Nanobody variants against bacterial ribosomal protein uS17

The target was the bacterial small ribosomal subunit protein uS17: MGKKELVGVVVSTYMKTAVVKVERITHHPLYLKQMKTFTKYYAHDENNQAKVGDVVKIRQTRPLSKLKRWRIVEILGGGE

The starting nanobody, numbered sequentially like the target, was: EVQLVESGGGLVQPGGSLTLSCAASGNGVRWYYMAWYRQAPGKKRELVAGINPIGSADLMDSVKGRFTISRDNAKNSVYLQMNSLRAEDTAVYYCAARRVMAMEYPYWGQGTLVTVSS

The two are predicted to dock like this:
């Protein structure tokens, strides 16, 4: 089962849900900085442990609702 | 503060292979996005490859199929495996690090020279 995993930053939370912003990186060969776009994902947080600003790993899962198809599998710390 | 130290540069013949290492230290550095850049004499510094905290790699088209990037989070180290080296790969290679979602790389190593020559 090739379940996709992503890393992003929690930008908001509510009951059992974290909204996670994940960067998608497009590399421009002539620039020092990367080009980025962002996608928001709704990730299940069973124990309400995620806080705004946390770096989290999310994993694709069966649909838990119309928007929630991901779950938090690890809170990686503040990215500092 | 984050510190980055590159190693593994050297002289190699065309078609040869070389592995560069970047040892990272500092609070939380294992959760950083890590990248390799290179700068040839008289040219602008250019991105070669990057890798996120969970090992998802991004490689520039100019090196796809020849280079791979990997990381060992237990050792806080990032590796660039360079195969099928060409003269145009000659450059100083730099390790760089940033937080996930950051706009720019605040941390850079000193660089390691790779020379591909007959």
């Amino acid at each position: 089962m090739g379940k996709k995993e992503l890393v992003g930053v929690v930008v908001s939370t509510y009951m059992k849900t974290a909204v996670v912003k994940v960067e998608r990186i497009t590399h421009h060969p002539l620039y020092l900085k990367q080009m980025k776009t962002f996608t928001k994902y709704y990730a299940h947080d069973e124990n309400n442990q995620a806080k705004v600003g946390d770096v989290v790993k999310i994993r694709q899962t069966r649909p838990l609702s119309k928007l929630k198809r991901w779950r938090i599998v690890e809170i990686l710390g503040g990215g500092e | 503060e984050v510190q980055l130290v590159e190693s593994g540069g050297g002289l190699v013949q065309p078609g040869g292979s070389l592995t560069l290492s970047c040892a990272a230290s500092g609070n939380g550095v294992r959760w950083y996005y890590m990248a390799w850049y290179r700068q040839a004499p008289g040219k602008k510094r250019e991105l070669v490859a990057g890798i996120n905290p969970i090992g998802s790699a991004d490689l520039m088209d100019s090196v796809k199929g020849r280079f791979t990037i990997s990381r060992d989070n237990a050792k806080n180290s990032v590796y660039l495996q360079m195969n099928s080296l060409r003269a145009e790969d000659t450059a100083v290679y730099y390790c760089a690090a940033r937080r996930v979602m950051a706009m720019e790389y605040p941390y850079w190593g000193q660089g390691t020279l790779v020379t591909v020559s007959s």

All structures and binding outcomes here were computer predictions, not measurements.

The first mutant combined M103W and Y105L in the binder's CDR3. M103 had only grazed target K36, while Y105 lay against target Q34 and hydrogen-bonded to it. This variant was a drop, predicted to bind worse. It could not be placed reliably on the target, so the cost may have come from losing the tyrosine, adding a bulky tryptophan, or both.

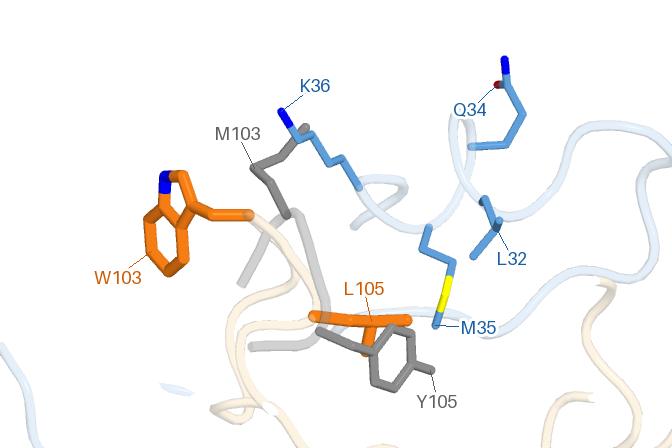
M103W and Y105L near target L32, Q34, M35 and K36, with old side chains gray, new ones orange and target residues blue. Dashes in these pictures mark polar contacts in a single prediction; only those that persist from model to model count as bonds in the text.

Next came V100L in CDR3, where the valine had scarcely reached target V7, V9 and E23. Carrying V100L, the binder was predicted to attach more firmly, and this became the working design. The leucine settled against target V7 and V9, while binder W31 gained contact with target V55 and binder N52 with target V7. One extra carbon probably let the side chain cover these hydrophobic strand residues.

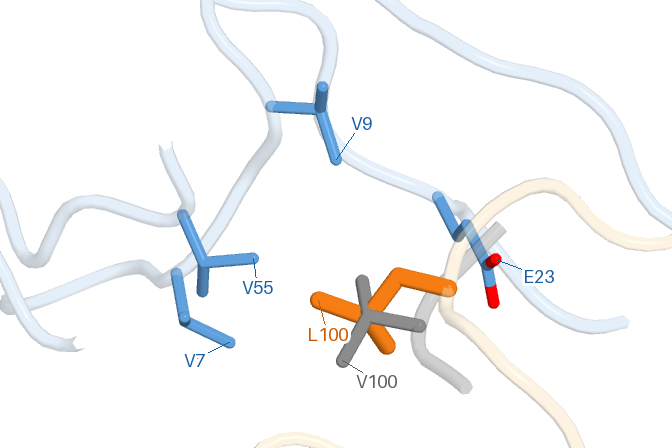
V100L beside target V7, V9, E23 and V55.

A102S changed a CDR3 alanine whose backbone hydrogen-bonded to target K36. The predicted call was no real change in binding, so the alanine stayed. Serine made the same bond, as one might expect of a main-chain interaction, although binder W31 lost its contact with target V55.

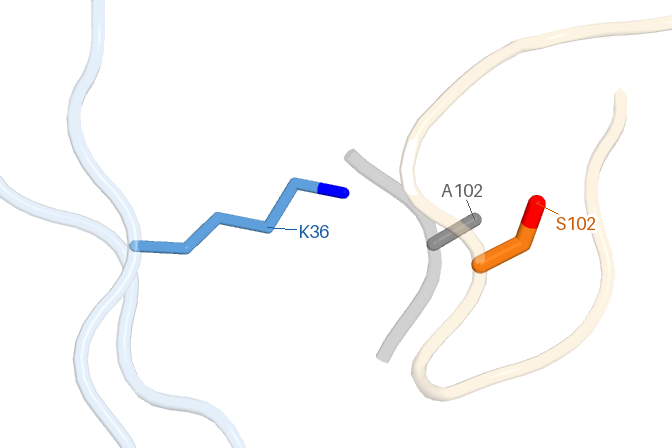
A102S with target K36.

L100K and M101N came together in CDR3. L100 had rested on target V7 and V9, and M101 on target V9, K21 and F38, with a backbone hydrogen bond to E23. Put simply, the pair made the modelled binder stick far less tightly. No dependable binding geometry emerged. Two polar side chains were probably poor partners for the valines and phenylalanine, though their effects could not be separated.

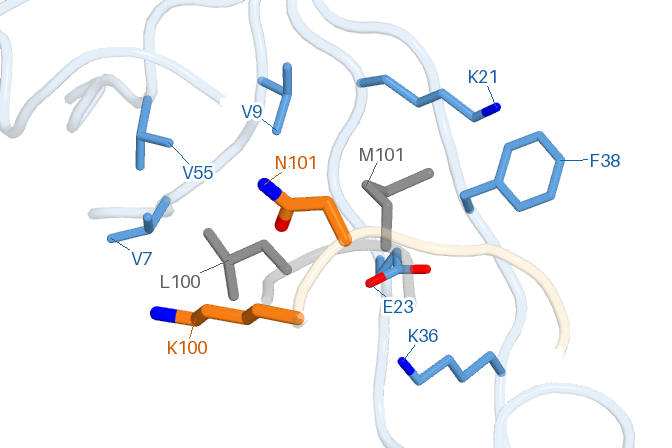
L100K and M101N among target V7, V9, K21, E23 and F38.

Another mutant paired W31Y in CDR1 with Y105R in CDR3. W31 had touched target V55, L76 and G77 and hydrogen-bonded to the L76 backbone, while Y105 held target Q34. The variant was dropped, with worse predicted binding. Y31 reproduced the tryptophan's contacts, but R105 found no stable partner, and binder R98 lost its hydrogen bond to target Q34. That pointed toward position 105 without proving it.

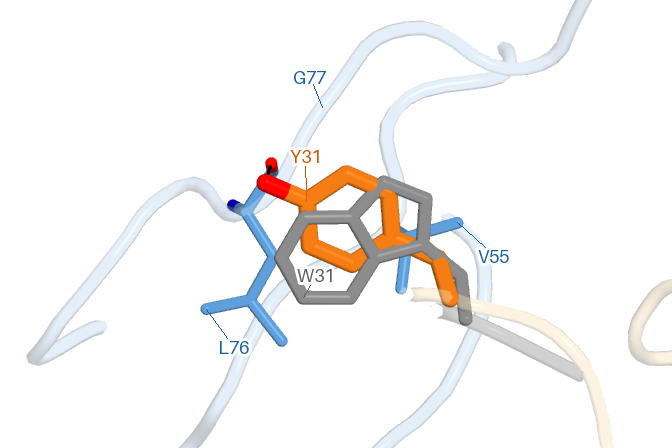
W31Y against target V55, L76 and G77.

I54L in CDR2 was tried with M103D in CDR3. I54 had sat against target E5, L6, V7 and K57, and M103 had brushed target K33 and K36. With both edits, the binder was expected to attach more firmly, and both entered the working design. L54 kept the same neighbors, and D103 lightly touched K36. Binder D58 gained a hydrogen bond to target H27, while binder W31, N52 and R98 lost their respective links to target V55, V7 and Q34. An acid near lysines may have helped, as may leucine's different branching, but neither edit was tested alone.

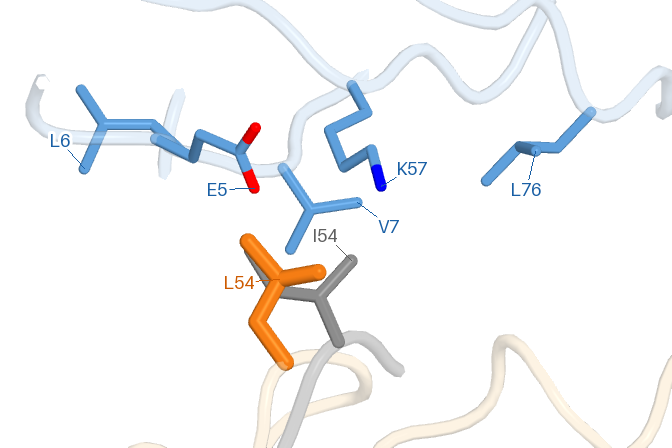
I54L with target E5, L6, V7 and K57.

Y33E replaced a CDR1 tyrosine that leaned on target I25. The prediction was sharply reduced binding, and the complex had no trustworthy arrangement. A charged glutamate was presumably a poor substitute for an aromatic ring covering an isoleucine, particularly with the acidic target E23 nearby.

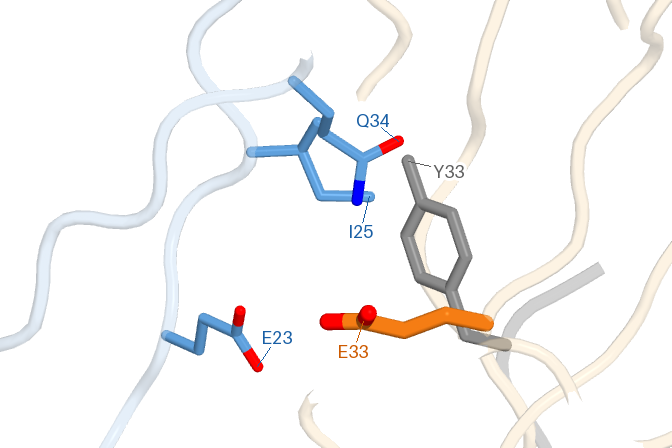
Y33E near target E23, I25 and Q34.

L100R changed the CDR3 leucine, which in the working design now rested on target V7 alone. In short, the binder was predicted to stick much less tightly. The mutant could not be positioned with confidence, but the likely problem was a long, charged side chain on a hydrophobic patch, where it would have to shed water with little in return.

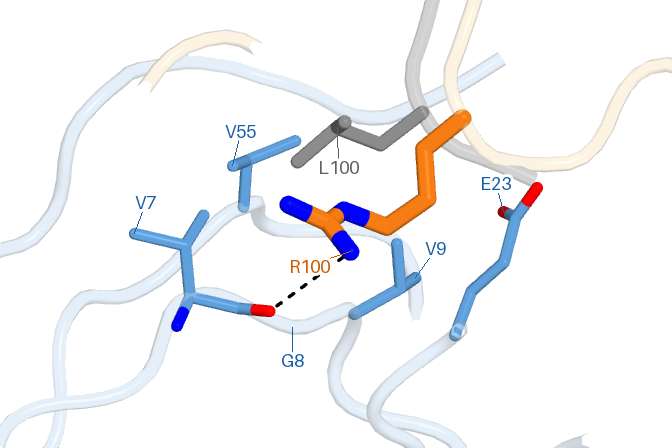
L100R beside target V7, G8, V9, E23 and V55.

L100F exchanged that same leucine on target V7 for an aromatic residue. This variant was a drop, computed to bind far worse. The phenylalanine lay against target V7 and G8, and the backbone of binder L59 gained a hydrogen bond to target H27, so the contacts did not explain the result. Perhaps a rigid, flat ring fitted the site less comfortably than leucine.

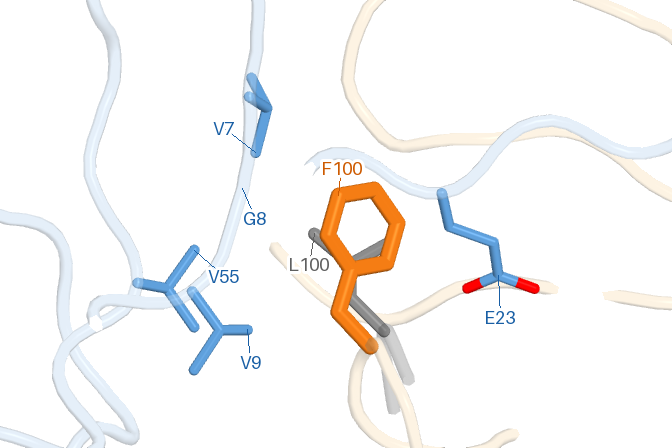
L100F beside target V7, G8, V9, E23 and V55.

R98S and M101D were combined in CDR3. R98 had formed a salt bridge with target E23 while sitting near the like-charged K36. M101 had covered target V9, K21 and F38, its backbone bonded to E23. Carrying these edits, the binder was expected to attach far less firmly, and its placement was uncertain. The pair removed a positive partner for E23 and put an acid on a partly hydrophobic surface, either of which could have hurt.

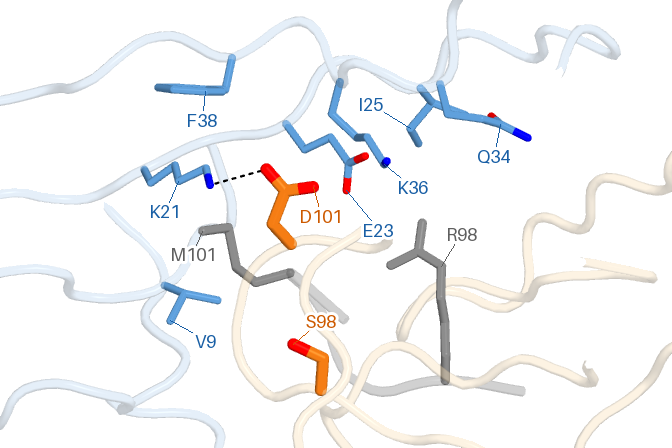
R98S and M101D among target V9, K21, E23, K36 and F38.

N52M in CDR2 accompanied R98N in CDR3. N52 had made only glancing contact with target V7, whereas R98 supplied the salt bridge to target E23. The predicted call was a large loss of binding, with no reliable structure to inspect. Neutral asparagine could not replace the charge pair, which seemed a plausible cause, although the methionine may have contributed.

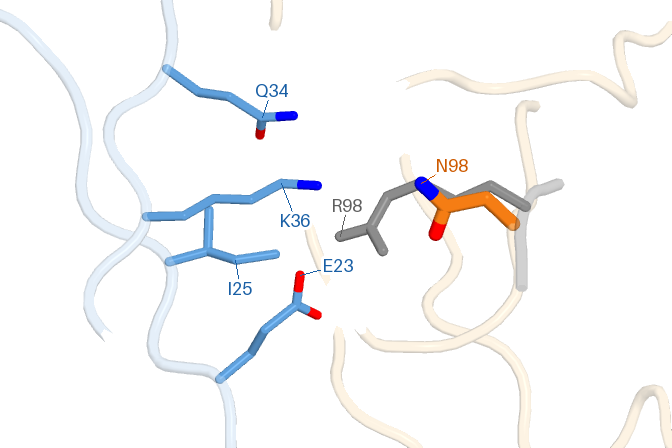
R98N near target E23, I25, Q34 and K36.

L54I and R98K changed the CDR2 leucine lying against target E5, L6, V7 and K57 and the CDR3 arginine paired with target E23. Put simply, the modelled binder stuck far less tightly. K98 kept the salt bridge and remained near target K36, while I54 kept all those neighbors but K57. Binder D58 lost its hold on target H27, although binder N52 and M101 gained contacts. These shifts did not clearly explain so large a fall. Since isoleucine had served at 54 earlier, arginine's reach or shape may have mattered beyond its charge.

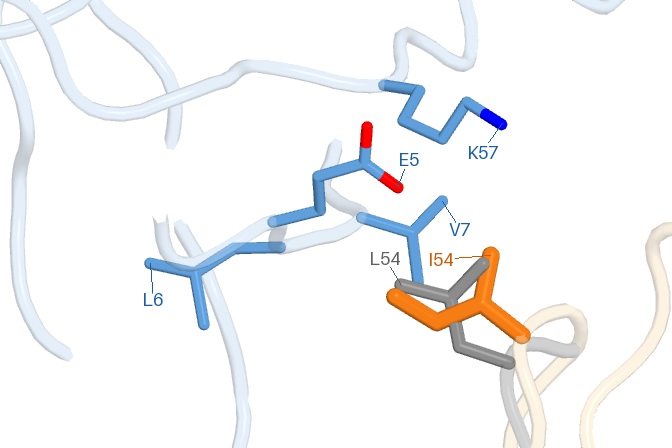
L54I with target E5, L6, V7 and K57.

L54Y and L100Y put tyrosines in CDR2 and CDR3. Both leucines had touched target V7, with L54 also meeting E5, L6 and K57. The variant was dropped, as its predicted binding was far worse. It had no well-defined position on the target. Two large rings around the same valine may have crowded the strand, in keeping with the result for L100F.

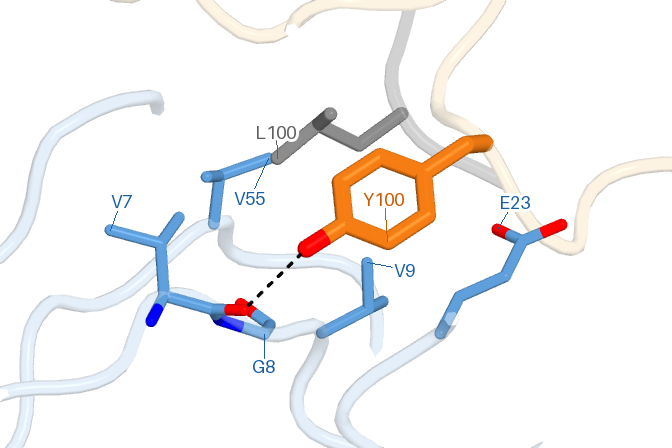
L100Y near target V7, G8, V9, E23 and V55.

L100N swapped the CDR3 leucine on target V7 for a polar residue of similar size. With this edit, the binder was predicted to attach much less firmly, and no convincing complex was obtained. Bulk was an unlikely explanation here, which suggested that the site needed a nonpolar side chain as well as a suitable shape.

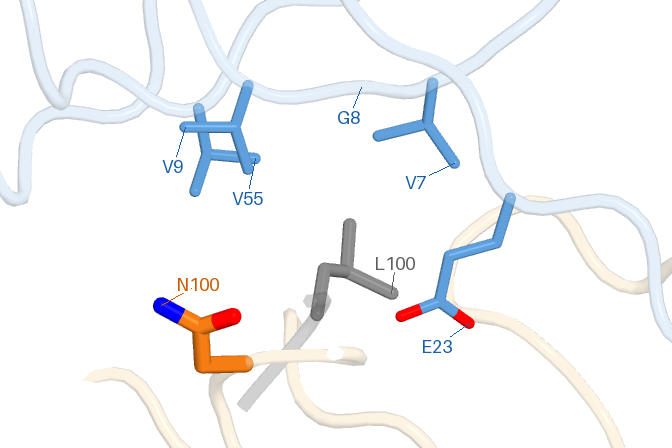
L100N, laid onto the earlier design's pose, with target V7, G8, V9, E23 and V55.

W31L replaced the CDR1 tryptophan, which at this stage lay against target L76. The prediction showed essentially unchanged binding, and the edit was not carried forward. Leucine reached target V55, L76 and G77. Binder R30 gained a hydrogen bond to the target L76 backbone and binder N52 regained target V7, while binder D58 lost its bond to target H27. The large ring was apparently dispensable.

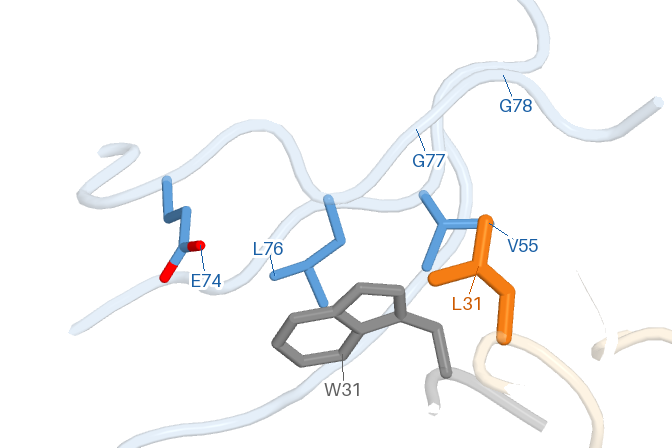
W31L against target V55, E74, L76, G77 and G78.

D58I in CDR2 went with R99Q in CDR3. D58 had contacted target I25 and H27, hydrogen-bonding to the histidine, and R99 had bonded to the backbone of target G78. In short, the binder was expected to stick less tightly. I58 kept only I25 and Q99 had no lasting contact, although binder W31 picked up target V7 and V55. Losing either polar link could have accounted for the decline.

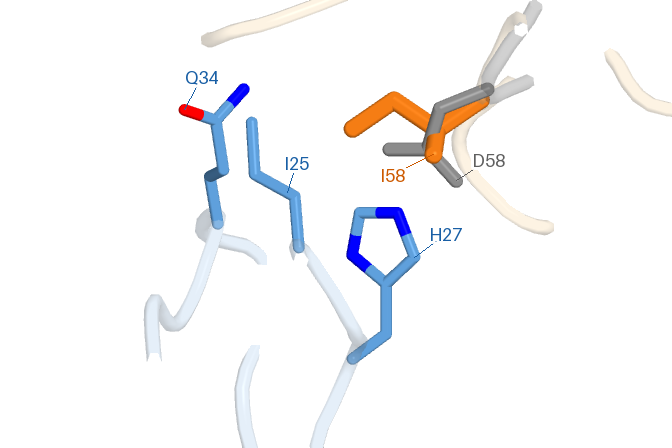
D58I with target I25, H27 and Q34.

W31S put a small polar residue in place of the CDR1 tryptophan on target L76. This variant was a keeper, predicted to bind better, and it became the working design. Serine touched target V55 and L76, and binder L100 extended its contacts to target G8 and V9, although binder Y105 lost its hydrogen bond to target Q34. A side chain smaller than either tryptophan or leucine may have let CDR3 settle closer to the strand.

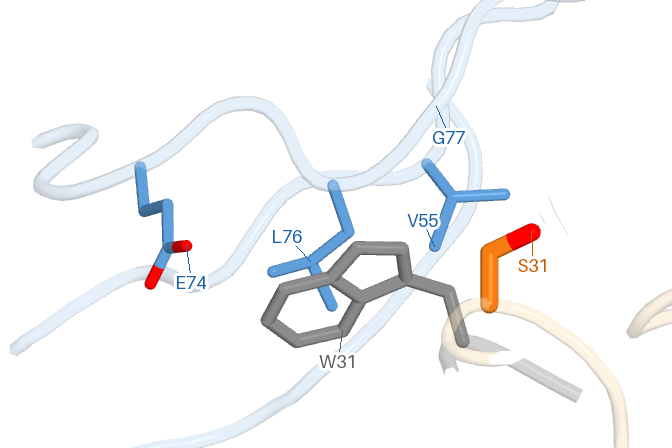
W31S against target V55, E74, L76 and G77.

L54W in CDR2 was paired with A102W in CDR3. L54 had nestled among target E5, L6, V7 and K57, and the A102 backbone had bonded to target K36. Carrying both tryptophans, the binder was predicted to attach far less firmly. Its position on the target was unresolved, but too much bulk at one or both sites was a reasonable guess.

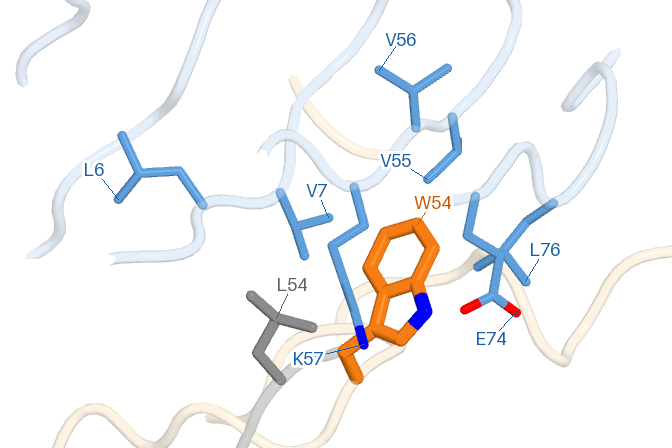
L54W near target L6, V7, V55 and K57.

The best design overall carried W31S, I54L, V100L and M103D. It was predicted to bind far better than the start, with moderate confidence in the modelled interface. Its sequence was: EVQLVESGGGLVQPGGSLTLSCAASGNGVRSYYMAWYRQAPGKKRELVAGINPLGSADLMDSVKGRFTISRDNAKNSVYLQMNSLRAEDTAVYYCAARRLMADEYPYWGQGTLVTVSS

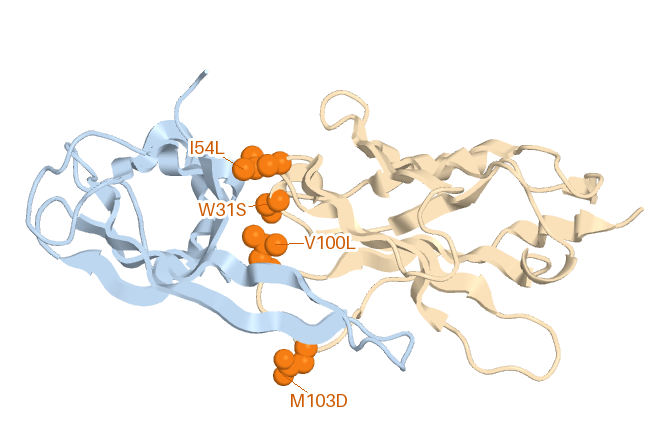
The whole final complex, with the target pale blue, the binder pale orange and side chains that differ from the start as orange spheres.

Taken together, the predictions favored medium-sized nonpolar side chains over the target strand bearing V7 and V9, supplied by binder P53, L54, L100 and M101. Position 100 gave the clearest lesson: leucine beat valine, while phenylalanine, arginine and asparagine each did far worse. They also favored tyrosine over glutamate at binder 33, against target I25, and a small serine at binder 31, beside target V55 and L76. Position 102 bonded through its backbone and accepted alanine or serine.

Around that center, the favored design matched the target's charges, with salt bridges from binder R98, R30, R99 and D103 to target E23, E74, E80 and K36, respectively. Keeping binder R98, M101, D58, R99 and Y105 looked prudent, although that evidence came only from paired edits. The main things to avoid, according to the predictions, were charged or polar groups on the V7 and V9 patch, aromatic rings at binder 100 and possibly 54, and the assumption that lysine could stand in for arginine at 98.